Q: A histidine stands out on a largely helical patch of the target, a TetR/AcrR family transcriptional regulator from Bacteroides fragilis.

The target sequence is: MDMEQVCDMAVALFRHQGIRATRMEDVRMSLDISKDVFYGAFPDKEALLWECIQSEIKREEEVIERLRLRMGSPLKFIIKLYSHSMRYFGSFHVSFFRDLRRYPRCHAELNRPYCNIEDEI

The starting nanobody is: QVQLVESGGGSVQAGGSLRLSCAASGQSVESLLIGWFRQAPGKEREGVAALFSIVDKTYYADSVKGRFTVSLDNAKNTVYLQMNSLKPEDTALYYCAAAEYFSSRTLDRSAYDYWGQGTQVTVSA

How do they meet?

A: All structures and binding outcomes here come from computation, and none from measurement. Numbering is sequential along each chain, with no antibody scheme.

That histidine, His16, lies against the binder's Phe52 and Ile54 and has backbone hydrogen bonds with its Ser31 and Glu100. In the binder's CDR2 loop, Phe52 also covers target Leu13, while Val55 and Lys57 meet target Met9. In CDR3, Tyr101 rests on target Gln17 and Ala21, Phe102 lies against target Leu13 and Asp26, and Ser104 engages that same aspartate.

Q: What does Ser104Ala do in the binder's CDR3?

A: It is predicted to be helpful. Alanine gives up the serine's side-chain hydrogen bond to target Asp26, but keeps the backbone bond and packing there, and adds contact with target Met29. A methyl group may suit the neighboring methionine better than a hydroxyl does. This mutant becomes the best design so far.

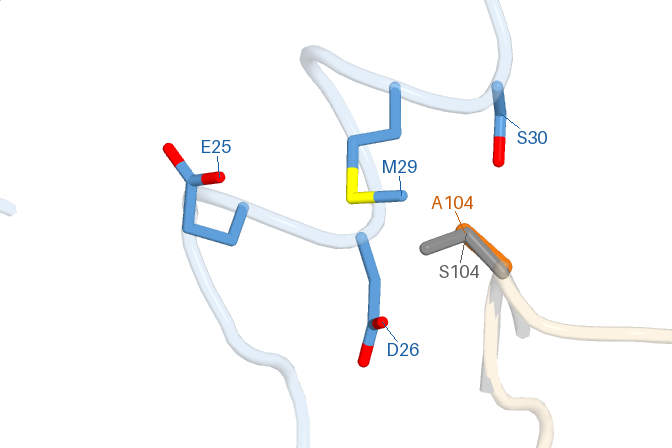
Ser104Ala, with the old side chain gray, the new one orange, and target Glu25, Asp26, Met29 and Ser30 blue. These views use one predicted model apiece and draw its polar contacts as dashes; some don't hold up in repeat predictions, and the text doesn't count them.

Q: What about adding Phe52Asn in CDR2?

A: That is expected to reduce affinity sharply. The phenyl ring covers target Leu13 and His16, whereas the asparagine mutant cannot be placed reliably on the target. A small polar amide is probably a poor substitute for that broad nonpolar surface. Phe52 stays.

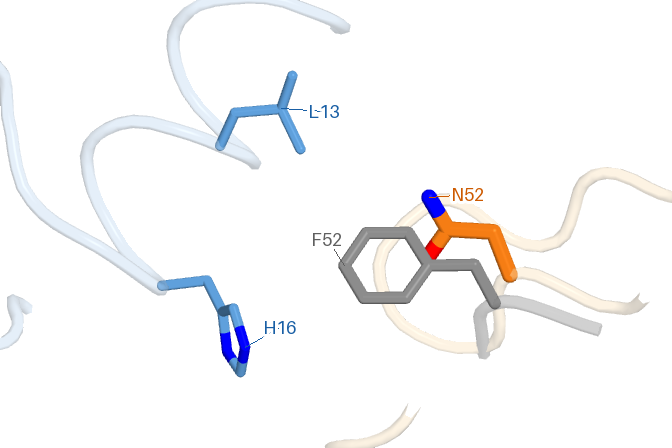
Phe52Asn beside target Leu13 and His16.

Q: How does Ser103Thr in CDR3 fare?

A: It is predicted to be harmless, with no clear gain. Serine only grazes target Asp26, and threonine forms a hydrogen bond to it. Such a bond may merely replace one with water. The change is not carried forward.

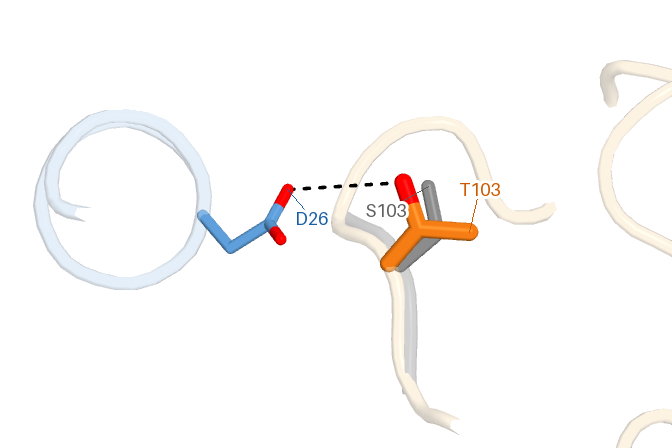
Ser103Thr next to target Asp26.

Q: And Glu100His, in the same loop?

A: The predicted effect is neutral. Both residues have a backbone hydrogen bond with target His16, which suggests the side chain matters little to that contact. The binder keeps Glu100.

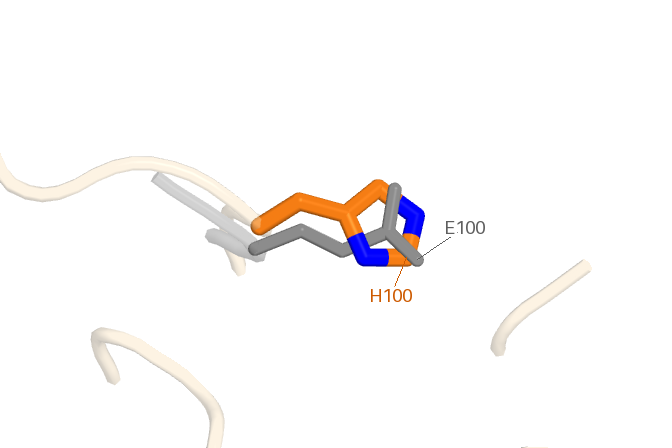
Glu100His, with no target residue near enough to draw.

Q: What happens with Glu30Ser + Phe102Tyr + Arg109Pro?

A: Together they are expected to enhance affinity. Like phenylalanine, the binder's Tyr102 touches target Leu13 and Asp26 and has a backbone hydrogen bond with Gln17. It also reaches target Met9 and Ser30, hydrogen bonding to the latter. Binder positions 30 in CDR1 and 109 in CDR3 make no lasting contact before or after. The tyrosine is the visible difference, but this mutant cannot show which change is responsible. All three enter the best design so far.

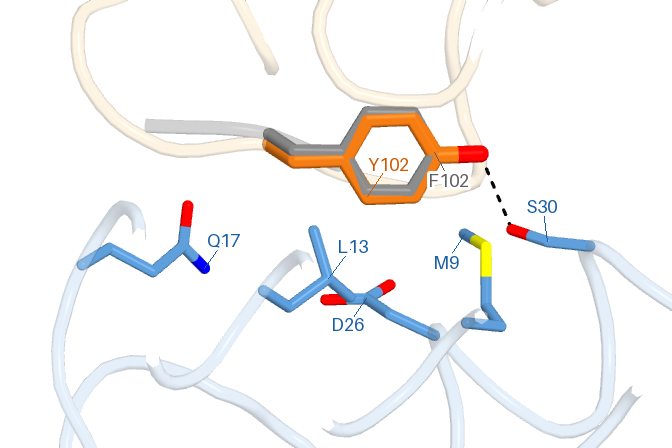
Phe102Tyr among target Met9, Leu13, Gln17, Asp26 and Ser30.

Q: What does Ser28Thr do in CDR1?

A: Predicted affinity is about unchanged. Neither residue engages the target consistently, so the extra methyl group presumably has nothing to rest against. Ser28 remains.

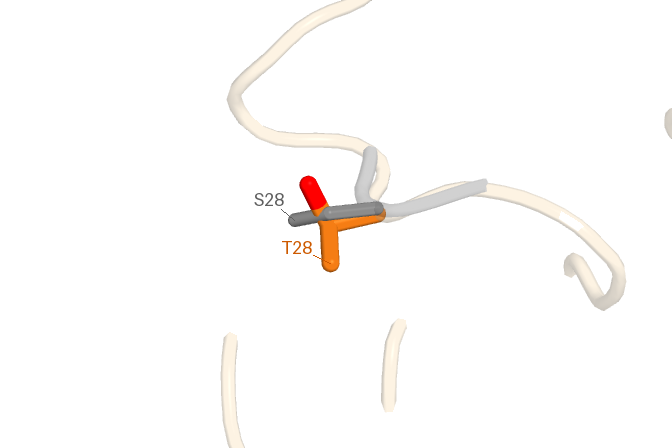
Ser28Thr, with no target residue within drawing distance.

Q: How about Phe52Leu?

A: It is predicted to be harmful. Where the ring lies against target Leu13 and His16, leucine only brushes Leu13. The binder's Tyr102 also loses its packing against target Met9 and Ser30. The setback is milder than with asparagine, so nonpolar character may count for something, but the ring's size and flatness seem to matter too. Phe52 is retained.

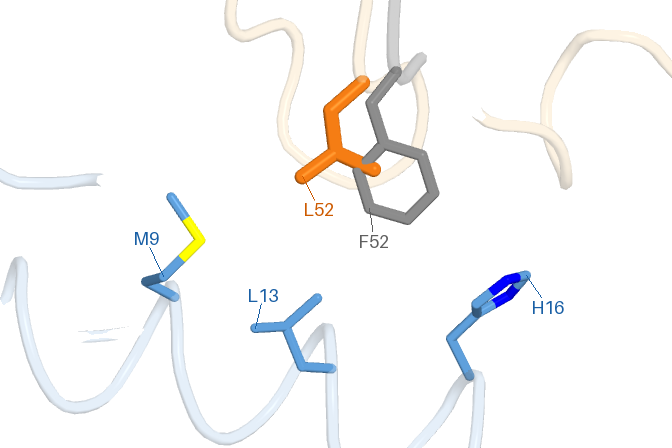
Phe52Leu with target Met9, Leu13 and His16.

Q: What comes of Thr106Ala in CDR3?

A: The predicted effect is positive. Neither residue has a stable contact with the target, so direct interactions do not explain it. Elsewhere, binder Val55 gains target Leu13, and binder Lys57 gains packing against target Met9 and a hydrogen bond to the backbone of target Ser30. Meanwhile binder Glu100 loses its bond with target His16, and binder Tyr102 leaves target Met9. The smaller side chain may let the loops settle differently. Ala106 joins the best design so far.

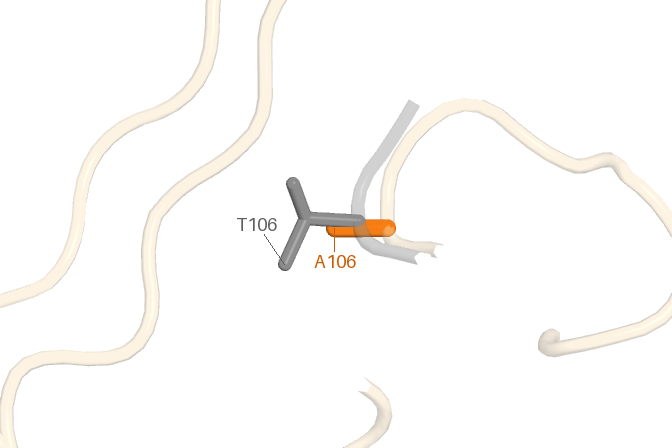
Thr106Ala, with no target residue close enough to appear.

Q: And its neighbor, with Arg105Phe?

A: This is predicted to be very harmful. Both side chains lie against target Met29, and the only contact lost is between binder Lys57 and target Met9. That hardly accounts for so large a drop. Arginine's charge or flexibility may matter near the acidic target Asp26, though that is conjecture. Arg105 stays.

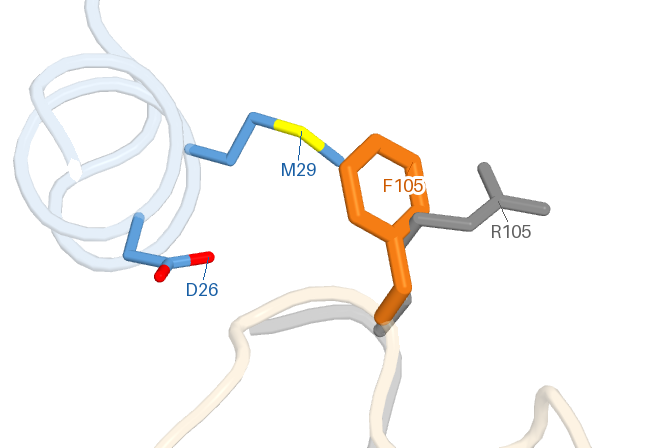
Arg105Phe near target Asp26 and Met29.

Q: What is the result of Ser31Asn + Phe52Val + Ile54Pro?

A: The predicted effect is strongly negative. The original residues gather around target His16: Ser31 through a backbone hydrogen bond, Phe52 while also touching target Leu13, and Ile54 while also touching target Ala12. The mutant has no dependable bound arrangement. Valine removes the ring and proline could distort CDR2, but their shares cannot be separated. None of the changes is kept.

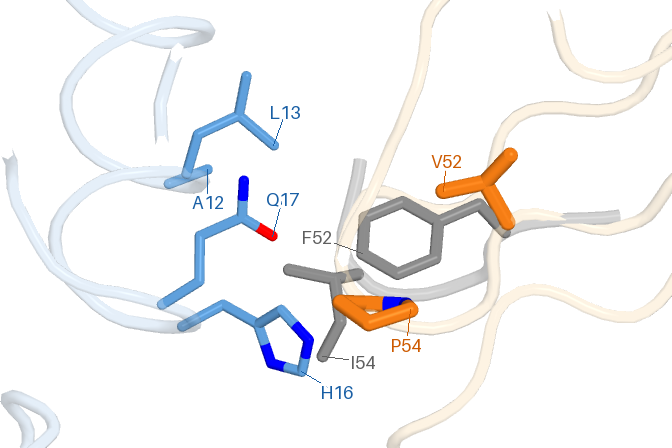
Ile54Pro and Phe52Val with target Ala12, Leu13, His16 and Gln17.

Q: How does Phe52His + Ile54Leu + Tyr102Glu compare?

A: It is expected to reduce affinity greatly. The replaced residues cover target Ala12, Leu13, His16, Asp26 and Ser30, and no convincing complex emerges without them. Glutamate would put a negative charge near target Asp26, histidine is more polar than phenylalanine, and leucine branches differently from isoleucine. Any of these could contribute, and the mutant is set aside.

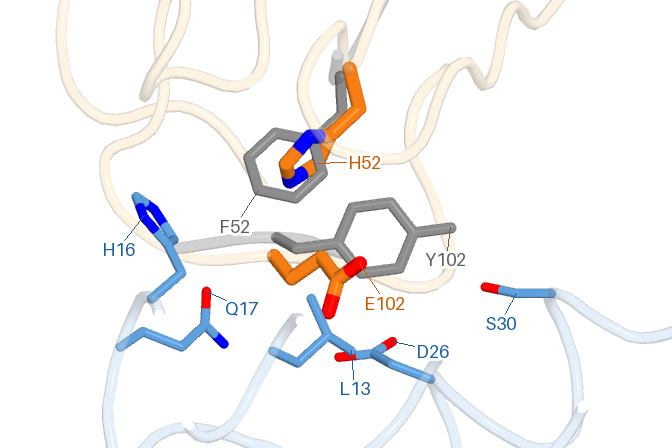
Tyr102Glu and Phe52His laid onto the earlier design's pose, with target Leu13, His16, Gln17, Asp26 and Ser30.

Q: What does Tyr102Val do alone?

A: It is predicted to be severely harmful. Tyrosine stretches across target Leu13, Asp26 and Ser30, while with valine the binder's placement becomes uncertain. A short, branched side chain probably cannot span that distance. Tyr102 stays.

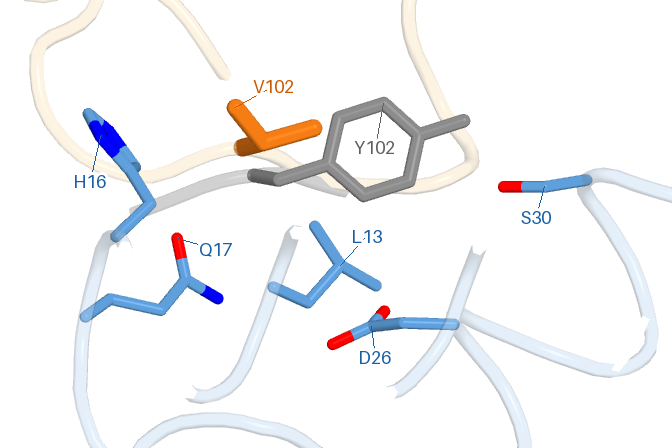
Tyr102Val amid target Leu13, His16, Gln17, Asp26 and Ser30.

Q: And Tyr102Asn?

A: The predicted effect is large and negative. Asparagine can form hydrogen bonds, as tyrosine does with target Ser30, yet no trustworthy binding geometry results. It likely lacks both the reach and the nonpolar face for target Leu13. The change is dropped.

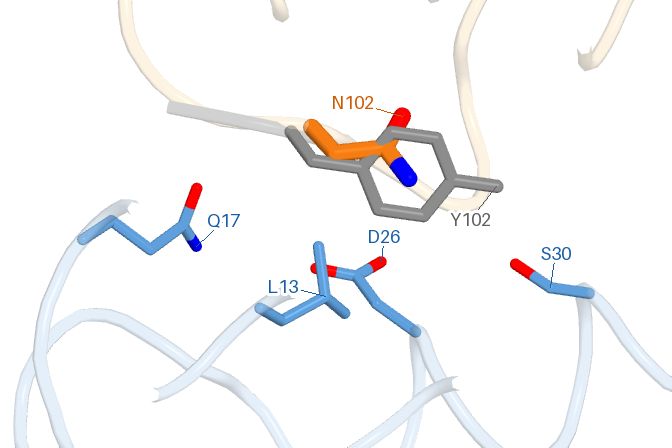
Tyr102Asn overlaid on the earlier design's pose, with target Leu13, Gln17, Asp26 and Ser30.

Q: What about Tyr102Phe, which restores the starting residue?

A: That is predicted to be harmless, leaving things about level. Phenylalanine keeps the packing against target Leu13 and Asp26 and the backbone bond with Gln17. It loses target Ser30 and picks up target Met9, which binder Lys57 lets go. The hydroxyl therefore looks dispensable here, a reason not to credit it with the earlier triple mutant's gain. The best design so far keeps tyrosine.

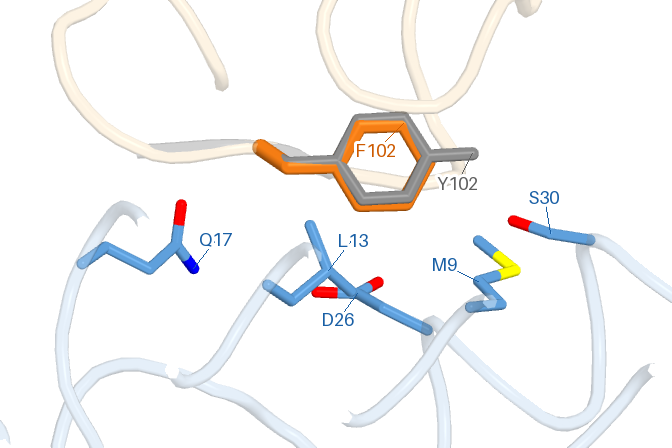
Tyr102Phe with target Met9, Leu13, Gln17, Asp26 and Ser30.

Q: How does Phe52Leu + Tyr101Asn + Arg105Phe turn out?

A: It is expected to reduce affinity steeply. Beforehand, Phe52 meets target Leu13 and His16, Tyr101 meets target Gln17 and Ala21, and Arg105 meets target Met29. Afterward, the complex is too uncertain to assign contacts. Phe52Leu and Arg105Phe are each unfavorable alone, so the cost of Tyr101Asn remains unknown. All three are left out.

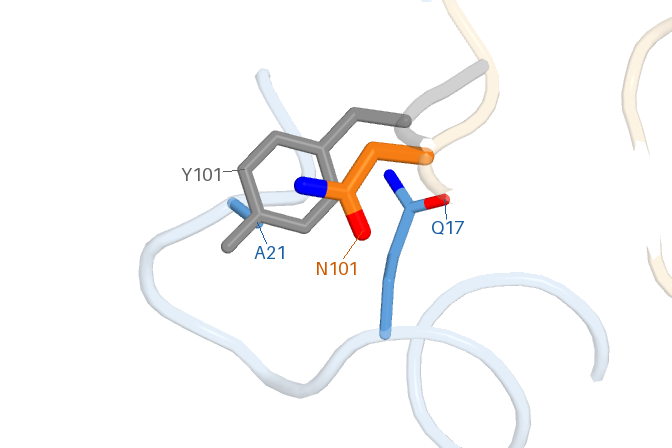
Tyr101Asn beside target Gln17 and Ala21.

Q: And Phe52Leu + Tyr59Phe + Tyr102Gln?

A: The combination is predicted to be highly harmful. It removes the rings at binder positions 52 and 102 that share target Leu13, and no reliable fit is found. Tyr59 in CDR2 only skims target Ser30, so the lost rings are the likelier cause, although Tyr59Phe is not isolated. The best design so far is unchanged.

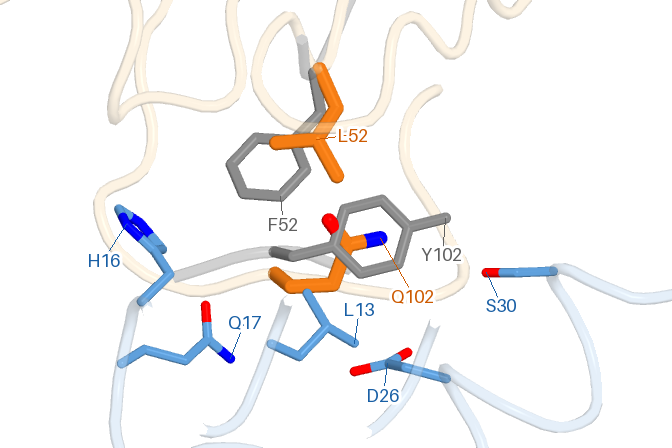
Tyr102Gln and Phe52Leu placed on the earlier design's pose, with target Leu13, His16, Gln17, Asp26 and Ser30.

Q: What does Tyr102Leu do?

A: Its predicted effect is strongly negative. Tyrosine's contacts with target Leu13, Gln17, Asp26 and Ser30 give way to a poorly defined complex. Since phenylalanine is tolerated while leucine, valine and asparagine are not, this position seems to need an aromatic ring, beyond simple hydrophobicity. Tyr102 is kept.

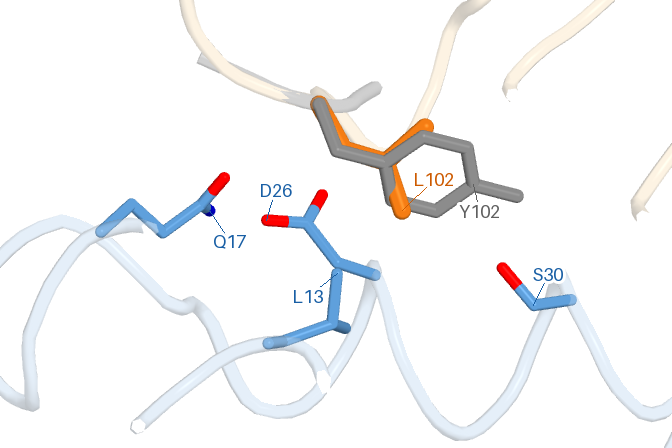
Tyr102Leu among target Leu13, Gln17, Asp26 and Ser30.

Q: Which design is best overall?

A: The one carrying Glu30Ser + Phe102Tyr + Ser104Ala + Thr106Ala + Arg109Pro. It is predicted to bind far better than the starting nanobody, with moderate confidence in the modelled interface.

Its sequence is: QVQLVESGGGSVQAGGSLRLSCAASGQSVSSLLIGWFRQAPGKEREGVAALFSIVDKTYYADSVKGRFTVSLDNAKNTVYLQMNSLKPEDTALYYCAAAEYYSARALDPSAYDYWGQGTQVTVSA

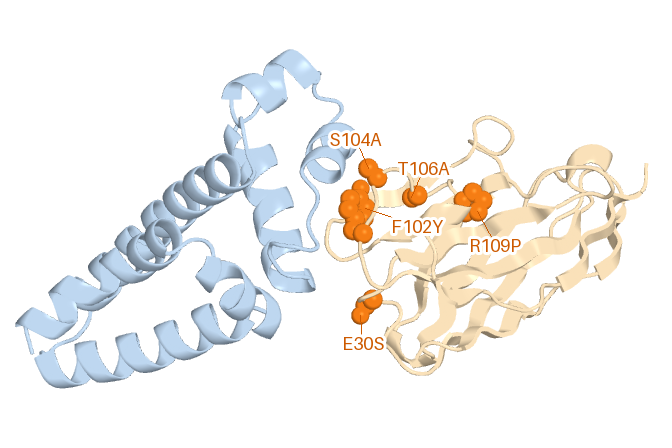
The whole final complex, with the target pale blue, the binder pale orange, and side chains that differ from the start as orange spheres.

Q: What does this target want from a binder?

A: The predictions favor aromatic rings on either side of target Leu13: phenylalanine at binder position 52, also covering target His16, and tyrosine or phenylalanine at 102, extending to target Asp26. In CDR3 they prefer alanine to serine at 104, beside target Met29, arginine to phenylalanine at 105, and alanine to threonine at 106, apparently for indirect reasons. The binder's Ser31, Ile54, Val55, Lys57 and Tyr101 complete the interface, though no single change establishes what each needs.

The predictions argue against replacing either ring with an aliphatic or small polar side chain. They also give little reason to chase extra side-chain hydrogen bonds, since those from binder positions 102 and 103 make no clear difference alone.